# Fitting a minibinder to a STAS/SEC14 domain-containing protein

A surface that mixes hydrophobic and charged groups poses a double problem: a binder must cover the former closely without depriving the latter of polar partners. The site on this STAS/SEC14 domain-containing protein from Celeribacter baekdonensis was such a surface, and the binder was a 64-residue helical miniprotein. All structures and binding outcomes described here are computational predictions, and none came from an assay.

Target sequence: MIRIDTLNDTALAVTLEGNITSDDIKVVETALEPMLQRPAPYGLMVDLTGFSDFTAGALFEDFRYEMSLIRRWNEFHHMSIVTDRNWVGTWVGMIQPLFPKIEIKLFGPDQRAEARAFAASVTSAPVT

Starting binder: NEEEEKEELVRNYLIVIAFQVFKLGLVFQSRNGDKGVDDDDVVKFVQKVFFYLVYYFYKNVIPQ

Predicted starting complex, target first:
Amino acid sequence: MIRIDTLNDTALAVTLEGNITSDDIKVVETALEPMLQRPAPYGLMVDLTGFSDFTAGALFEDFRYEMSLIRRWNEFHHMSIVTDRNWVGTWVGMIQPLFPKIEIKLFGPDQRAEARAFAASVTSAPVT
Amino acid sequence: NEEEEKEELVRNYLIVIAFQVFKLGLVFQSRNGDKGVDDDDVVKFVQKVFFYLVYYFYKNVIPQ
């Protein structure tokens, strides 16, 4: 199951729970569509704490959707990941040079408010 | 220019590969967690798969 929380016009929070199916991926696609009609940049939070597995259908559907956005991934400037899996931090550090405009931050399961705030803060700060 | 646009597109393909390998790492950890797989095993798995897919991409998507 996937839960979507709209943080603002340009930021979403996505929570993964249990076994993720192709229908769950389509929920994400539908939720992203209105946001992607707004001018960039965008923010995204992904909460992995409840994740168990992906079906083969989910992996295929996610790949197809990610390829449909092949020219737009650099428009996501803030990404927060909620997890307690240490290898995720190591992985992000390895691939971070591939996307220098995308700032990725990891947050623990007790820091969801901070993770949401980071995803929602995707902005050039205007007047203070 | 066209060369900079092609480089940016190649970079976005590499980003998609990285996202796919990340999801494969999550599945690998879930399906092997009760077999004594630790974080280092998952890191080695995702590194190996990533480099293989990047090599395949350059060999087959970027014409010789």

The binder's first helix ran along the site, while its second lay against the target helix bearing Trp87 and Trp91. A script chose the mutations, and each mutant was compared with the template, meaning the best design up to that point. Mutations always refer to the binder.

## Y13H, Q20R, V42I and Q47I

The modelled interface improved, and this mutant became the template. Binder Arg20 traded the glutamine's hydrogen bond with target Glu66 for one with the backbone of target Leu59, while still resting on Phe63. On the second helix, Ile42 stayed against target Trp87, and Ile47 offered target Met94 a nonpolar partner. Binder His13 gave up target Met67. The longer arginine and added hydrophobic surface may both have helped.

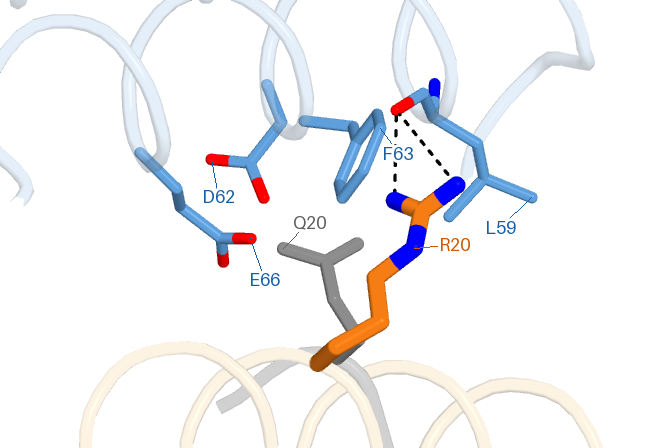
Q20R beside target Leu59, Asp62, Phe63 and Glu66, with the old side chain gray, the new one orange and target residues blue. In every panel, a dashed line is a polar contact in that particular model; the text goes by what most predictions agree on, which may be fewer bonds.

## R20Q, F22L, V43I and V46Q

These mutations made the modelled interface deteriorate, and were discarded. Binder Gln20 hydrogen-bonded to target Asp62 and Glu66 but removed a positive charge from their vicinity. Binder Leu22 no longer reached target Leu48, although Ile43 gained target Trp91. V46Q set a polar amide against target Trp87 and Trp91, a plausible cost alongside the lost charge.

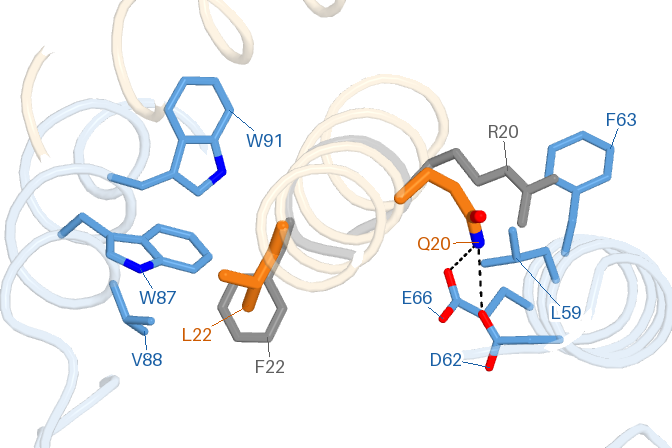
F22L and R20Q with target Leu59, Asp62, Phe63, Glu66, Trp87, Val88 and Trp91.

## E8Q, R11F, S30L and R31K

Here the modelled interface deteriorated sharply. Binder Gln8 kept its bond to target Asn74, but Phe11 merely grazed target Leu98, where arginine had bonded to the backbone. Binder Leu30 likewise lost the serine's bond to target Ser52. Lys31 preserved the salt bridge with target Asp53, but not the bond to the Phe54 backbone. Together these losses probably loosened both ends of the first helix.

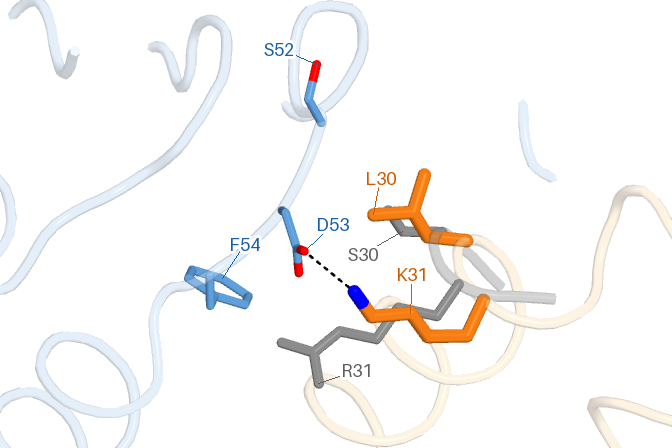
S30L and R31K near target Ser52, Asp53 and Phe54.

## N12D, F19W, R31W and I42R

A large deterioration of the modelled interface followed. Binder Trp31 made no lasting contact, forfeiting the salt bridge with target Asp53. The bulkier Trp19 touched target Met79 and Ile104 but left Trp73. Binder Asp12 and Arg42 kept their neighbours, target Ile70 and Trp87, while bringing charge to those largely nonpolar side chains. Any of these could have contributed.

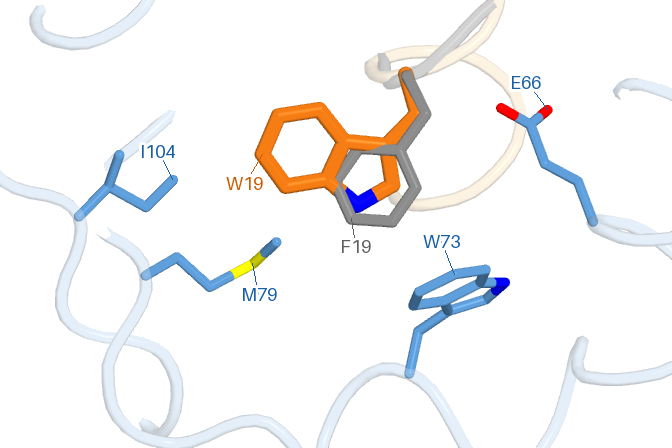
F19W among target Glu66, Trp73, Met79 and Ile104.

## L26F, Q29E, D39A and V46L

The modelled interface deteriorated markedly, despite apparent local gains. Binder Phe26 added target Val88 to its contacts, and Glu29 formed a salt bridge with target Arg85. Binder Ala39 and Leu46 kept their partners. However, binder Val27 and Arg31 both lost contact with target Phe54, suggesting that the larger ring at position 26 may have displaced the helix.

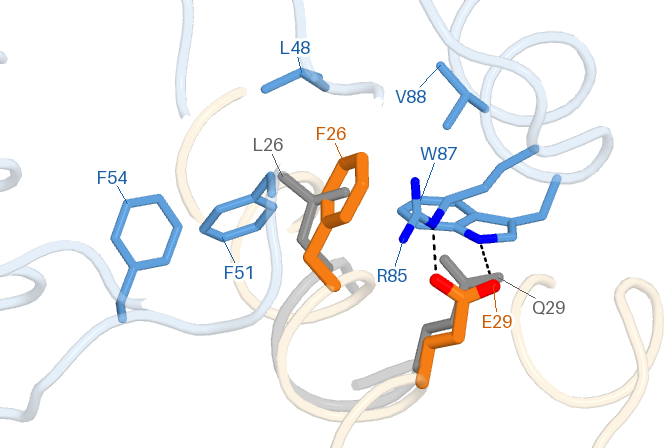
L26F and Q29E with target Leu48, Phe51, Phe54, Arg85, Trp87 and Val88.

## F19E, R20K, K23Y and I42V

This combination caused the modelled interface to deteriorate steeply. Binder Glu19 replaced a ring packed against target Trp73 and Met79 with a negative charge near the acidic Asp62 and Glu66. Binder Tyr23 also surrendered the lysine's salt bridges to that pair. Lys20 formed such bridges instead, apparently without offsetting the repulsion and lost packing. Binder Val42 remained on target Trp87.

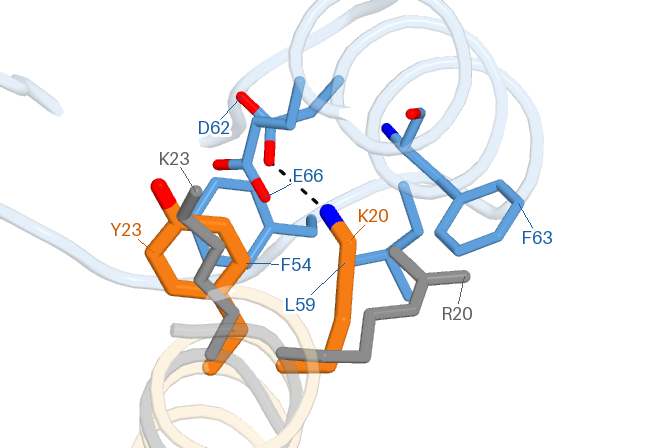
R20K and K23Y beside target Phe54, Leu59, Asp62, Phe63 and Glu66.

## I15L and F50V

With this pair, the modelled interface deteriorated greatly. Binder Leu15 touched the same target residues as isoleucine had: Trp73, Phe99 and Ile102. The clearer change was on the second helix, where the small Val50 left target Trp91 and Leu98 for Met94 and Ile95. Losing the aromatic ring was the likelier cause, though leucine's different branching could also have mattered.

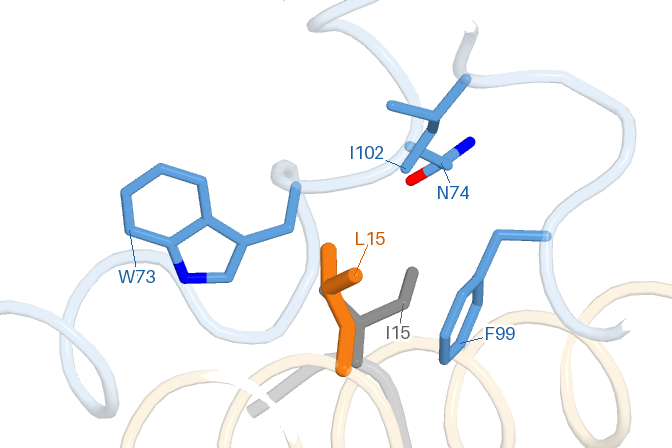
I15L with target Trp73, Asn74, Phe99 and Ile102.

## E8R, R11K, H13K and R20E

The modelled interface deteriorated after these substitutions. Binder Glu20 put a negative charge beside target Asp62 and Glu66, where repulsion would be expected. Binder Arg8 lost the hydrogen bond to target Asn74, Lys11 found no stable partner, and Lys13 stayed on target Ile70. Lost polar anchors probably compounded the charge mismatch.

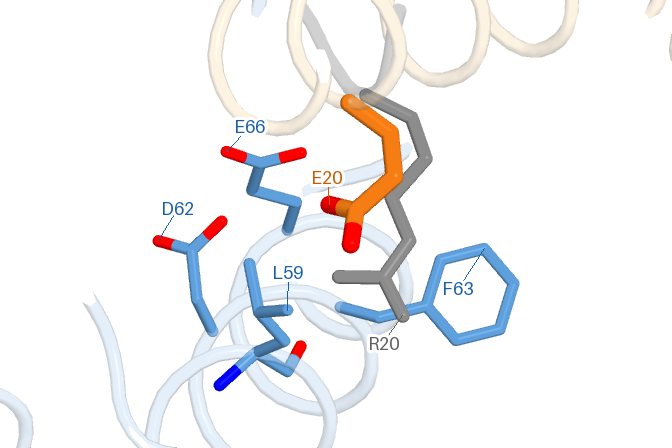
R20E near target Leu59, Asp62, Phe63 and Glu66.

## K23Y and V46L

The result was a severe deterioration of the modelled interface. Binder Tyr23 gained packing on target Leu59 and hydrogen-bonded to Asp62 and Glu66, but a neutral hydroxyl could not balance their charge as lysine had. Binder Leu46 retained target Trp87 and Trp91. The missing salt bridges were the most plausible explanation, although V46L was never tried alone.

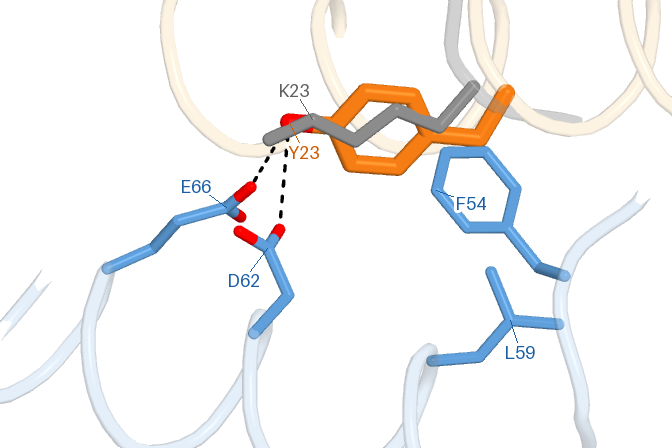
K23Y with target Phe54, Leu59, Asp62 and Glu66.

## I15F, S30K, V43L and V46M

The modelled interface improved with this set, which was carried into the template. Binder Phe15 kept target Trp73, Phe99 and Ile102 and also reached Met79, while binder Phe19 withdrew from Trp73 and Met79. Binder Leu43 gained target Trp91, and Met46 lay against both Trp87 and Trp91. Binder Lys30 exchanged a backbone hydrogen bond for packing on target Ser52 and Asp53. Fuller hydrophobic packing probably helped, but no single mutation could be credited.

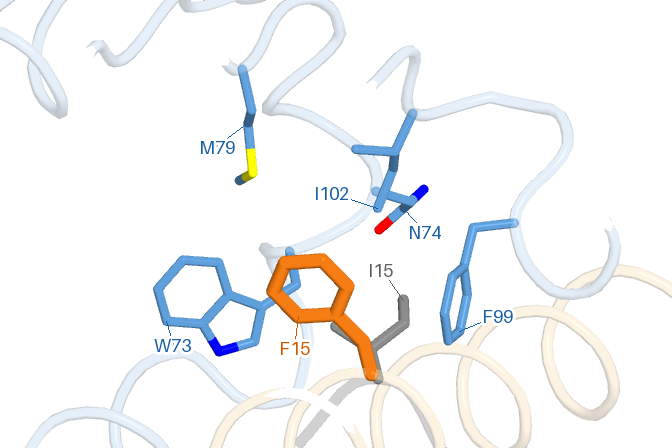
I15F among target Trp73, Asn74, Met79, Phe99 and Ile102.

## N12W and L43M

Against the updated template, the modelled interface deteriorated substantially. Binder Asn12 had been hydrogen-bonding to the backbone of target Ile70 and Asn74, and to the Asn74 side chain. Trp12 lay against those residues without any of the bonds. Since binder Met43 kept the leucine's partners, the loss of the small amide seemed the more likely cause.

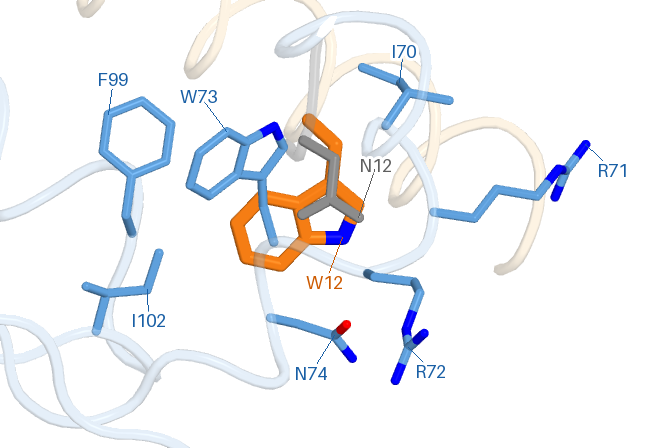
N12W beside target Ile70, Arg71, Arg72, Trp73, Asn74, Phe99 and Ile102.

## K23N, V27I, D39L and L43I

This mutant's modelled interface deteriorated. Binder Asn23 offered only a hydrogen bond to target Asp62, in place of salt bridges to Asp62 and Glu66. Binder Ile27 gained target Leu59, while Leu39 and Ile43 kept their contacts. Extra packing again appeared insufficient to replace the charge.

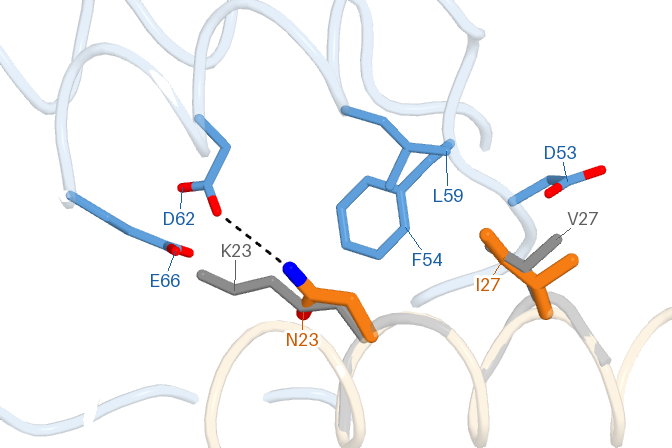
K23N and V27I with target Asp53, Phe54, Leu59, Asp62 and Glu66.

## H13Y and F22L

These mutations improved the modelled interface and entered the template. Binder Tyr13, the starting residue, recovered target Met67. Binder Leu22 gave up target Leu48 but kept Trp87, Val88 and Trp91, and nearby Phe19 gained target Met79 and Ile81. The smaller leucine may have let the helix settle, or the tyrosine may have supplied the benefit. F22L had earlier appeared in a poorer mutant, so its companions evidently mattered.

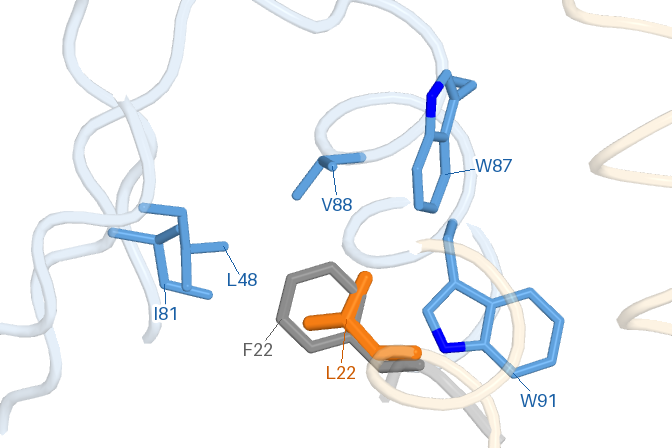
F22L with target Leu48, Ile81, Trp87, Val88 and Trp91.

## Q29E and G33A

The modelled interface was essentially unchanged, so the template stayed. Binder Glu29 turned a hydrogen bond with target Arg85 into a salt bridge and kept its bond to Trp87. Binder loop position 33 made no persistent contact before or after. The cost of stripping water from the charges may have cancelled their attraction.

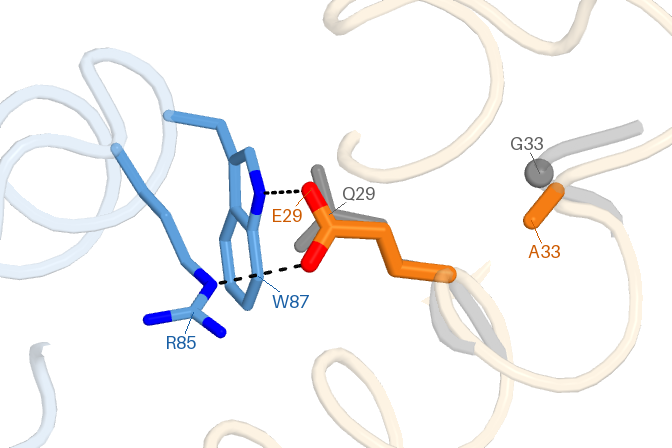
Q29E and G33A with target Arg85 and Trp87.

## E8K, K23Y, D39I and F57I

A pronounced deterioration of the modelled interface resulted. Binder Lys8 lost the glutamate's salt bridge to target Lys101 and hydrogen bond to Asn74, and Tyr23 retained only target Phe54. On the second helix, Ile39 stayed on target Trp87, but Ile57 lost target Phe63. Removing charge pairs and an aromatic contact together probably explained the decline.

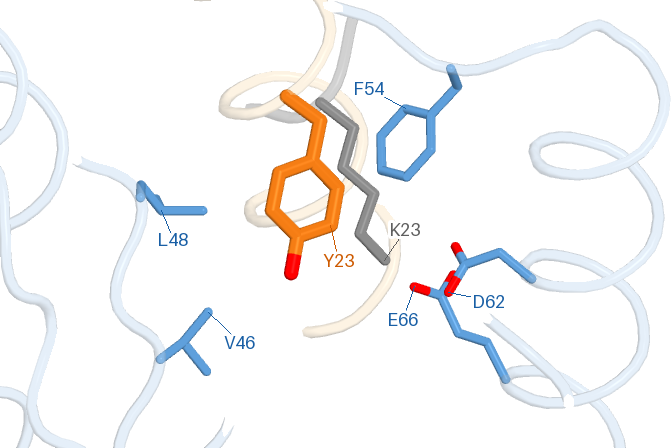
K23Y near target Val46, Leu48, Phe54, Asp62 and Glu66.

## L9W, F15A, L22M and I42L

The modelled interface deteriorated heavily, and the template was retained. Binder Ala15 touched only target Trp73, abandoning Met79, Phe99 and Ile102 and probably leaving a cavity. Binder Met22 also lost target Val88, whereas Trp9 and Leu42 kept their partners.

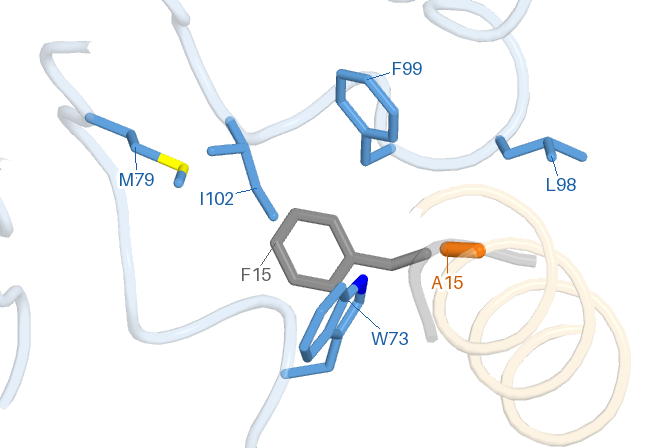
F15A among target Trp73, Met79, Leu98, Phe99 and Ile102.

## What the predictions favor

The best design was the template produced by H13Y and F22L. It differed from the start by I15F, Q20R, F22L, S30K, V42I, V43L, V46M and Q47I, and its modelled interface was greatly improved and confidently predicted.

Final binder: NEEEEKEELVRNYLFVIAFRVLKLGLVFQKRNGDKGVDDDDILKFMIKVFFYLVYYFYKNVIPQ

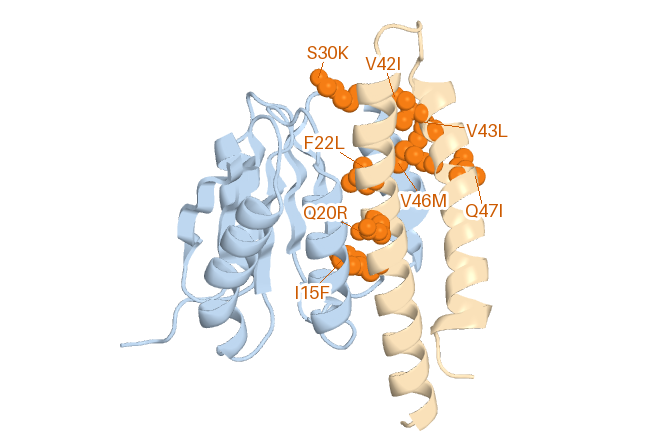
The final complex, with the target pale blue, the binder pale orange and side chains that differ from the start as orange spheres.

Because mutations came in groups, individual preferences remained inferences. The predictions favored a hydrophobic core, with binder Phe15 and Phe19 around target Met79, and leucines at 22 and 26 beside target Trp87. On the second helix, they favored nonpolar side chains at 42, 43, 46 and 47 along target Trp87, Trp91 and Met94, with aromatic rings kept at 50 and 57.

They also favored positive charge at binder positions 20 and 23, facing target Asp62 and Glu66. Binder Glu8, Arg11 and Asn12 anchored one end of the first helix through polar bonds, and Arg31 held the other at target Asp53. Position 29 accepted glutamine or glutamate.

The changes to avoid, according to the predictions, were acids at binder positions 19 or 20, neutral replacements for Lys23, small residues at 15 or 50, and bulky rings at 12, 26 or 31.